# Fitting a nanobody to a helix-turn-helix protein

The surface this nanobody covers is a patch of helices and connecting loops on a helix-turn-helix protein from Sphingomonadaceae. It includes a helix bearing acidic side chains, a loop with exposed backbone, and several leucines and arginines. All structures and binding effects described here are computed, and none has been measured.

Target sequence: MVRYLSLDETVSETIRILAENCRRRRAALGLSQAELAERTGIAVSHTSNIENARANPTVEILDLLAGEFGCRTAALLMPMDDEPSG

Starting nanobody: QVQLQESGGGLVQAGGSLRLSCTTSGFTIGVNMLSWFRQAPGEEREFVGAILVWDGDTDYADSVKGRFTISRDNAKNTFYLQMNSLKTEDTAVYYCAKILNYSSLRYPSGVAYWGQGTQVTVSS

Residues are numbered sequentially along each chain, not by an antibody scheme. Each candidate edits the parent sequence, meaning the best nanobody so far, and is compared with it.

## CDR3, CDR2 and the target's Arg72

The first candidate carries L100W and Y102Q in CDR3. Leu100 rests on the target's Leu64, while Tyr102 hydrogen-bonds to target Asp63 and Arg72 and touches Thr73. The pair is predicted to be very harmful, leaving no reliable binding pose. Added bulk at 100 or the lost ring at 102 could be responsible.

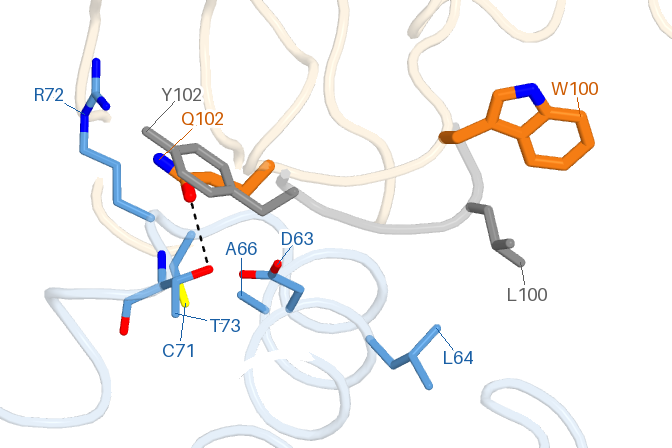
L100W and Y102Q near target Asp63, Leu64 and Arg72, with old side chains gray, new ones orange and target residues blue. In every panel, a dashed line is a polar contact in that particular model; the text follows the consensus of the predictions, so the two can differ.

L52Q and D57S alter CDR2, where Leu52 lies across the target's Gly70, Cys71 and Arg72, and Asp57 forms a salt bridge with that arginine. This candidate underperforms badly in silico and cannot be placed with confidence. It plausibly gives up both nonpolar packing and charge pairing.

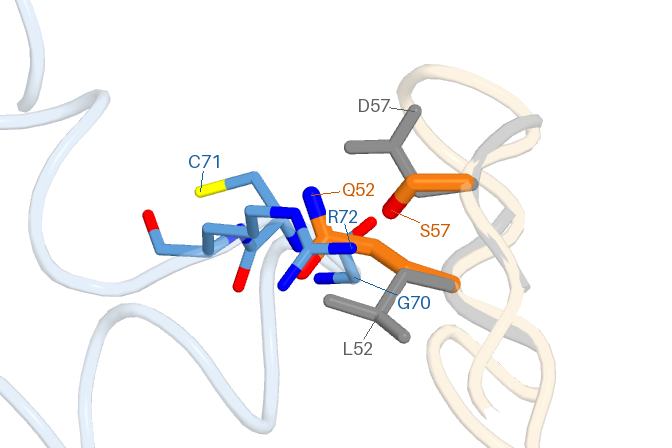
L52Q and D57S, overlaid on the parent's pose beside target Gly70, Cys71 and Arg72.

## CDR1 and the patch around the target's Gly70

Next come I29R and W54F. Ile29, in CDR1, touches target Leu31 and Arg39. Trp54 sits against target Arg25, Ala28, Leu29, Gly70 and Cys71. The edits are predicted to be harmless, though the parent sequence stays. Phe54 keeps most of the tryptophan's contacts and Arg29 hydrogen-bonds to the target's Gly30 backbone, so small losses and gains may cancel.

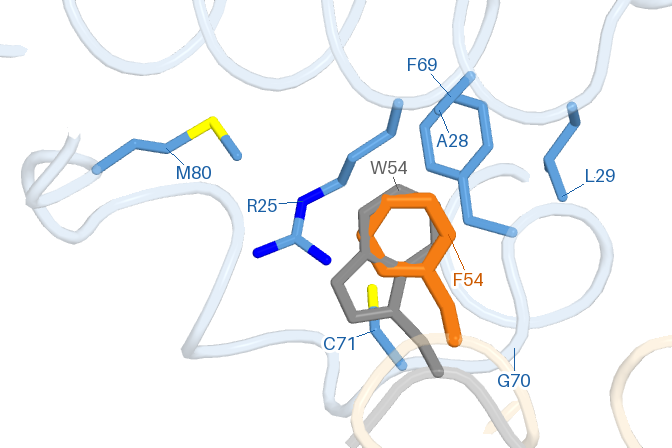
W54F among target Arg25, Ala28, Leu29 and Gly70.

W54I and L100F replace the same tryptophan and the leucine on target Leu64. The candidate is predicted to bind much more weakly, and its pose is uncertain. A short, branched isoleucine may cover too little surface, or phenylalanine may fit poorly at 100.

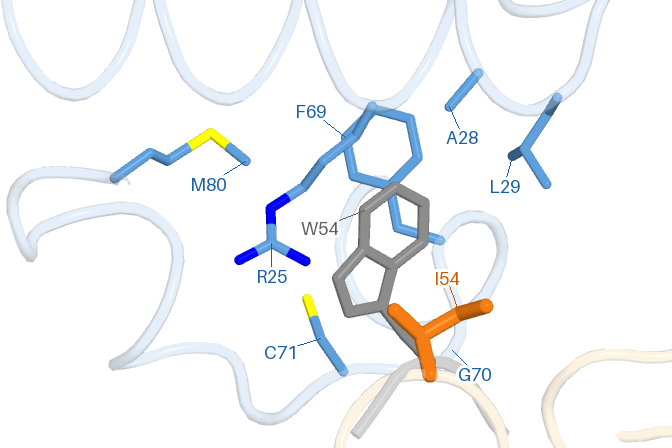
W54I facing target Arg25, Ala28 and Leu29.

W54M and Y102H exchange the rings that lie on the target's Ala28 and Arg72, respectively. This is expected to reduce affinity. No dependable pose emerges, but flexible methionine and small histidine both offer less flat surface for packing.

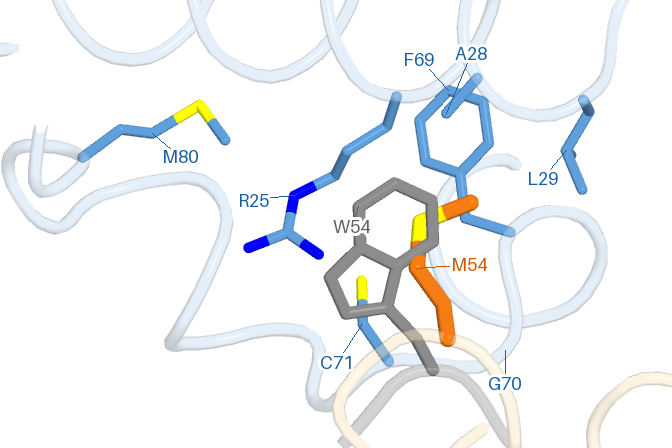
W54M beside target Arg25, Ala28 and Gly70.

Another candidate combines W54Y, on the same patch, with K98H, which replaces a lysine salt-bridged to target Glu68. It underperforms in silico, with no clear placement. Histidine is short and mostly uncharged, so a lost salt bridge is one possible cause.

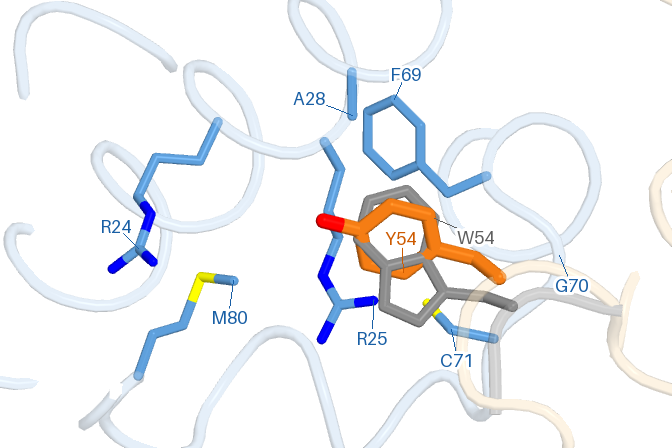
W54Y near target Arg24, Arg25 and Ala28.

## The acidic helix and the loop beyond it

K98R and S103K change the nanobody's partners for two target acids: Lys98 pairs with Glu68, and Ser103 hydrogen-bonds to Asp63. Predicted binding is far weaker, and the complex is unresolved. Charge alone does not explain this, since both new residues are positive. Their size may be the difficulty.

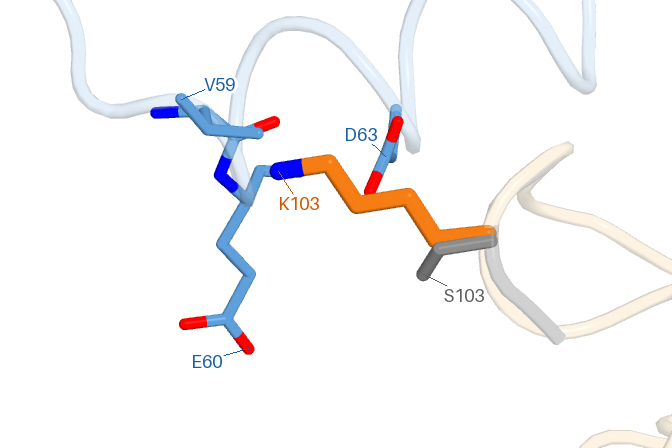
S103K, superimposed on the parent's pose near target Val59, Glu60 and Asp63.

L52D and V53Q affect the leucine covering the target's Gly70 loop and the valine whose backbone bonds to that glycine. They are expected to reduce affinity sharply, and no trustworthy pose results. Burying aspartate in place of leucine is probably costly, even near an arginine.

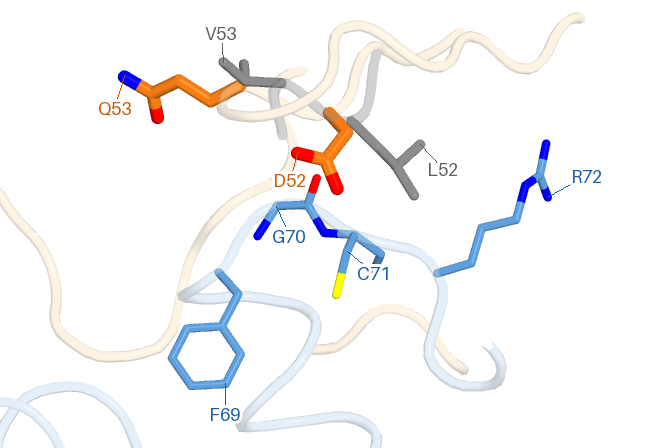
L52D and V53Q, overlaid on the parent's pose along target Phe69 to Arg72.

W54F and Y102F trim the tryptophan on target Ala28 and the tyrosine hydrogen-bonded to target Arg72. The combination is predicted to be harmful, and its geometry is uncertain. W54F was tolerated alongside I29R, so the cost of these mild edits may depend on what accompanies them.

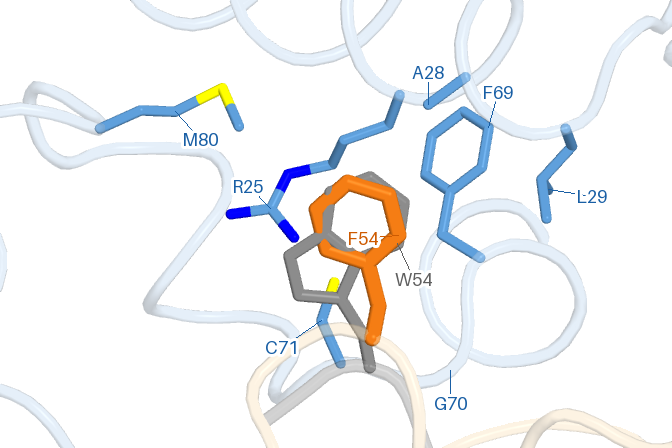
W54F with target Arg25, Ala28, Leu29 and Cys71.

I29R and L52Q replace the isoleucine on target Leu31 and Arg39 and the leucine on the target's Gly70 loop. This candidate underperforms severely in silico and lacks a convincing pose. Suspicion falls on the polar glutamine at 52, because I29R has already appeared in a harmless pair.

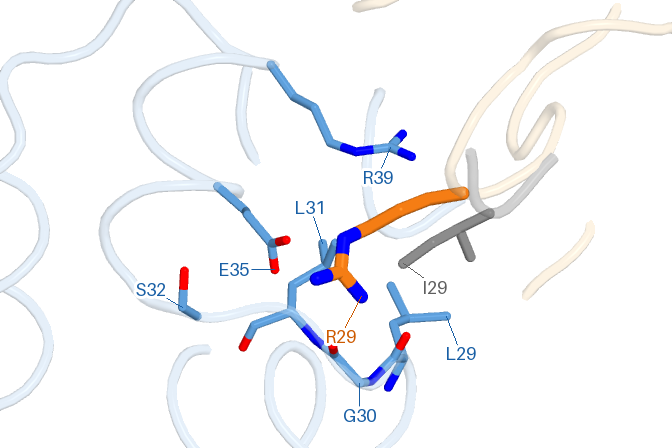
I29R, laid onto the parent's pose near target Gly30, Leu31 and Arg39.

## Around the target's Leu64 and Arg39

L100R and N101S edit neighbours that both touch target Leu64, with Asn101 also meeting target Asp63. The candidate is predicted to bind much more tightly and becomes the parent sequence. Both new residues still contact Leu64, and Tyr102 now packs against Asp63, while Ser103 loses its hydrogen bond. Arginine may suit this acidic helix by combining a nonpolar stem with a positive tip, although no new salt bridge appears.

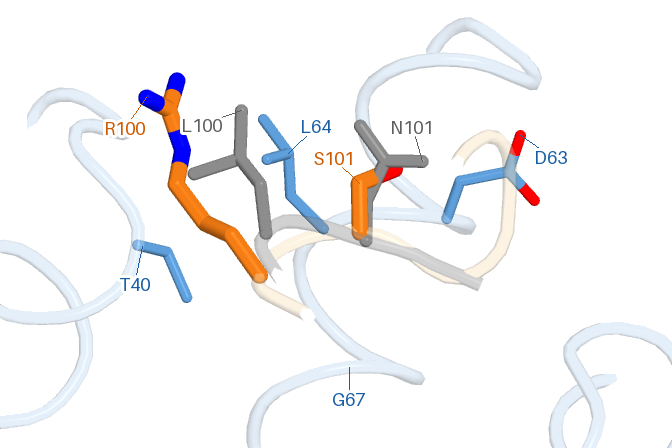
L100R and N101S against target Asp63, Leu64 and Gly67.

I29N and S104G follow. In this parent, Ile29 touches target Leu29, Leu31 and Arg39, while Ser104 has no lasting contact. The edits are expected to enhance affinity, and both are carried forward. Asn29 hydrogen-bonds to the backbone of target Leu29, and Ser103 regains its bond to target Asp63. The amide probably suits that exposed backbone, while Gly104, still without steady contact, might let CDR3 settle differently.

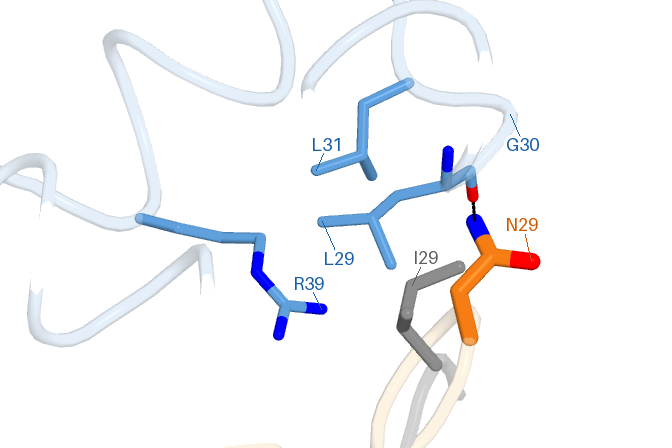
I29N beside target Leu29, Gly30, Leu31 and Arg39.

F27Y changes a phenylalanine that only grazes target Arg39, and S101N reverts the serine on target Asp63 and Leu64. The candidate outperforms the parent sequence in silico and replaces it. Tyr27 rests against Arg39, while Asn101 keeps the serine's partners. The firmer ring contact may help, and the reversion hints that Arg100 drove the earlier gain.

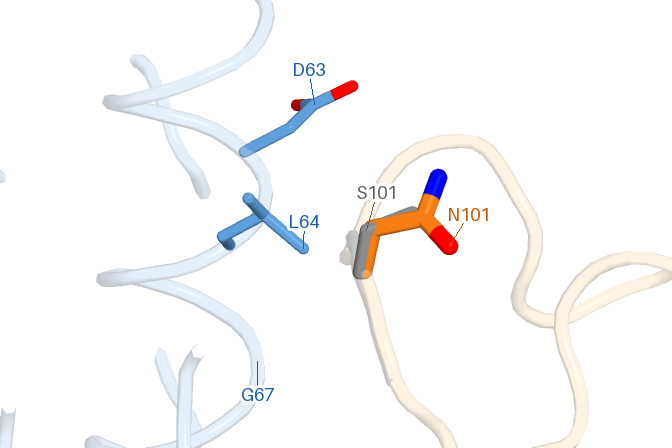
S101N next to target Asp63, Leu64 and Gly67.

R100F and Y102Q replace the arginine on target Leu64 and the tyrosine on target Arg72. They are predicted to be very harmful. Phe100 merely brushes the helix. Gln102 still touches Arg72 and bonds to target Thr73, but loses the backbone bond to target Asp63. With Asn101 and Ser103 also shedding contacts, CDR3 seems to loosen from the helix.

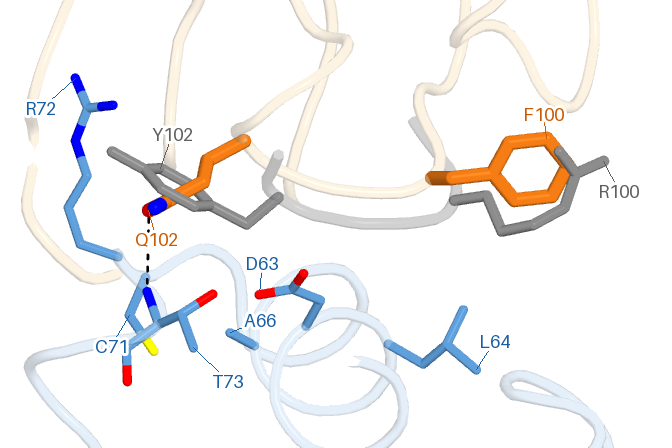
R100F and Y102Q near target Asp63, Leu64, Arg72 and Thr73.

Y27R and N29S swap out the ring on target Arg39 and the asparagine bonded to target Leu29. Predicted affinity is about unchanged, and the parent sequence stays. Neither new residue holds a steady contact, but the nanobody's Gly30 backbone gains a hydrogen bond to Arg39, which may compensate.

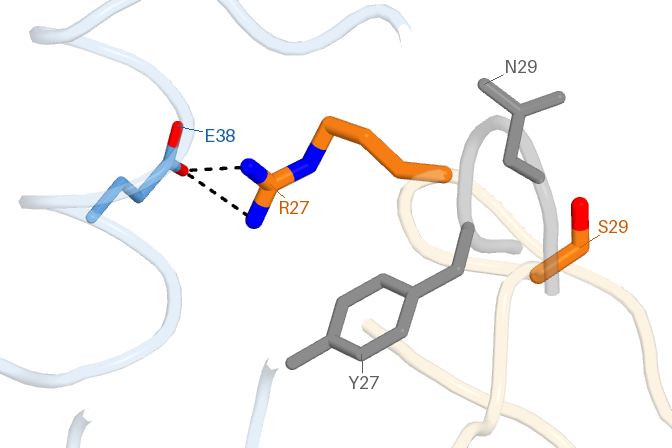
Y27R and N29S near target Glu38, with the parent laid onto the new pose.

## Along the target from Asp63 to Arg72

N29L and L52K change that same asparagine and the leucine spanning target Gly70 to Arg72. The candidate is predicted to bind far more weakly, with no credible pose. Lysine would put positive charge beside the target's arginine, and the result again suggests that position 52 needs a nonpolar side chain.

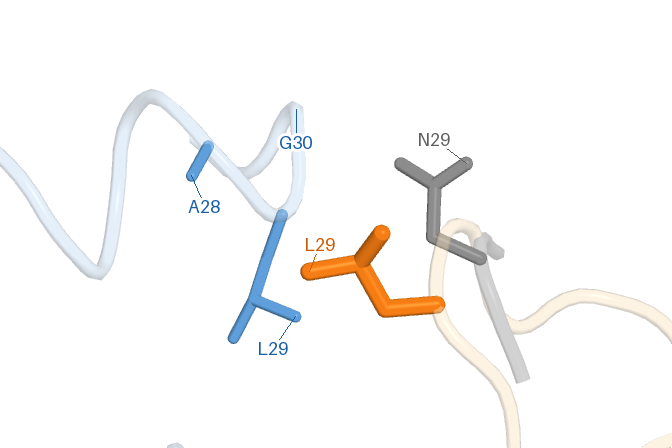
N29L beside target Ala28, Leu29 and Gly30.

N101S and Y102R edit the asparagine on target Asp63 and Leu64 and the tyrosine on target Arg72. They are expected to reduce affinity greatly. Ser101 keeps both partners and Arg102 retains the backbone bond, but Arg100 leaves Leu64. The new positive charge sits close to the target's Arg72, making repulsion a likely cause.

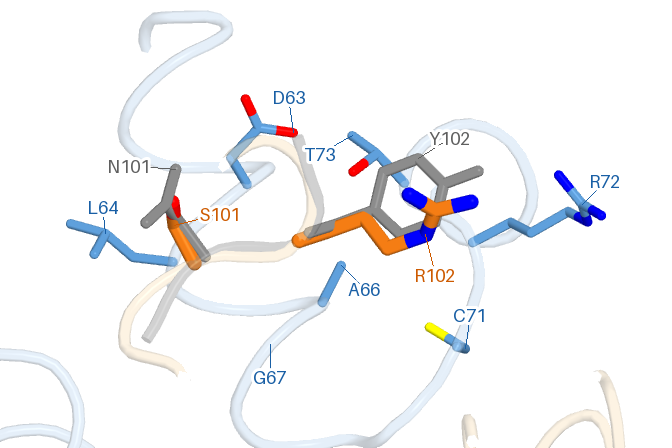
N101S and Y102R with target Asp63, Leu64 and Arg72.

V53I and Y102F alter residues whose backbones bond to target Gly70 and Asp63, respectively. The pair is predicted to be harmless, and the parent sequence is retained. Both bonds persist, Phe102 still lies on target Arg72, and Asp55, Asn101 and Ser103 gain hydrogen bonds. In this parent, the ring at 102 seems to matter more than its hydroxyl.

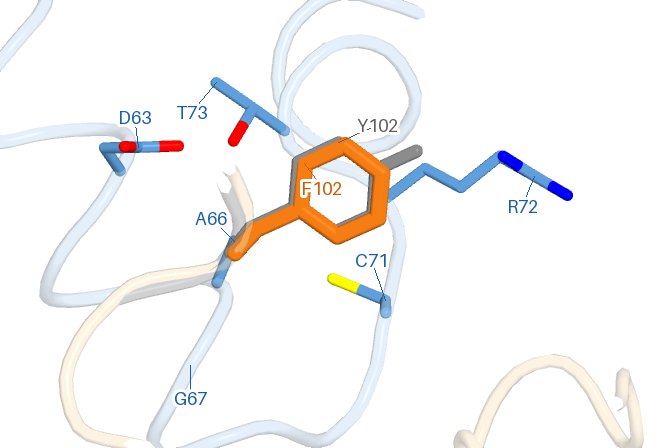
Y102F among target Asp63, Ala66, Arg72 and Thr73.

## The whole interface

The best design comes from the F27Y and S101N candidate. It differs from the start by F27Y, I29N, L100R and S104G, has a confidently modelled interface, and is predicted to bind much more tightly than the starting nanobody.

Final nanobody: QVQLQESGGGLVQAGGSLRLSCTTSGYTNGVNMLSWFRQAPGEEREFVGAILVWDGDTDYADSVKGRFTISRDNAKNTFYLQMNSLKTEDTAVYYCAKIRNYSGLRYPSGVAYWGQGTQVTVSS

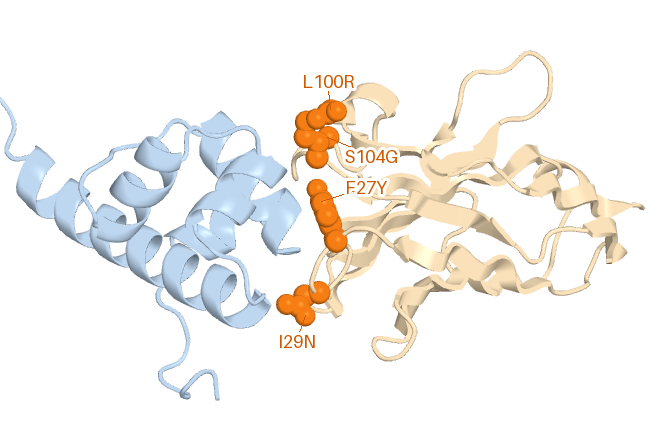
The final complex, with the target pale blue, the nanobody pale orange and side chains that differ from the start as orange spheres.

Because edits came in pairs, single-position preferences are inferences. The predictions favor a CDR2 that grips the target's Gly70 loop, with nonpolar Leu52, backbone hydrogen bonds from positions 53 and 54, a broad aromatic at 54, and Asp57 opposite target Arg72. In CDR3, they favor Lys98 against target Glu68, arginine at 100 over target Leu64, tyrosine or possibly phenylalanine at 102, and small, polar Ser103 by target Asp63. CDR1 appears more forgiving, with Tyr27 and Asn29 one workable arrangement.

The predictions argue against polar or charged residues at 52, nonaromatic ones at 54, aromatics at 100, and glutamine or positive charge at 102.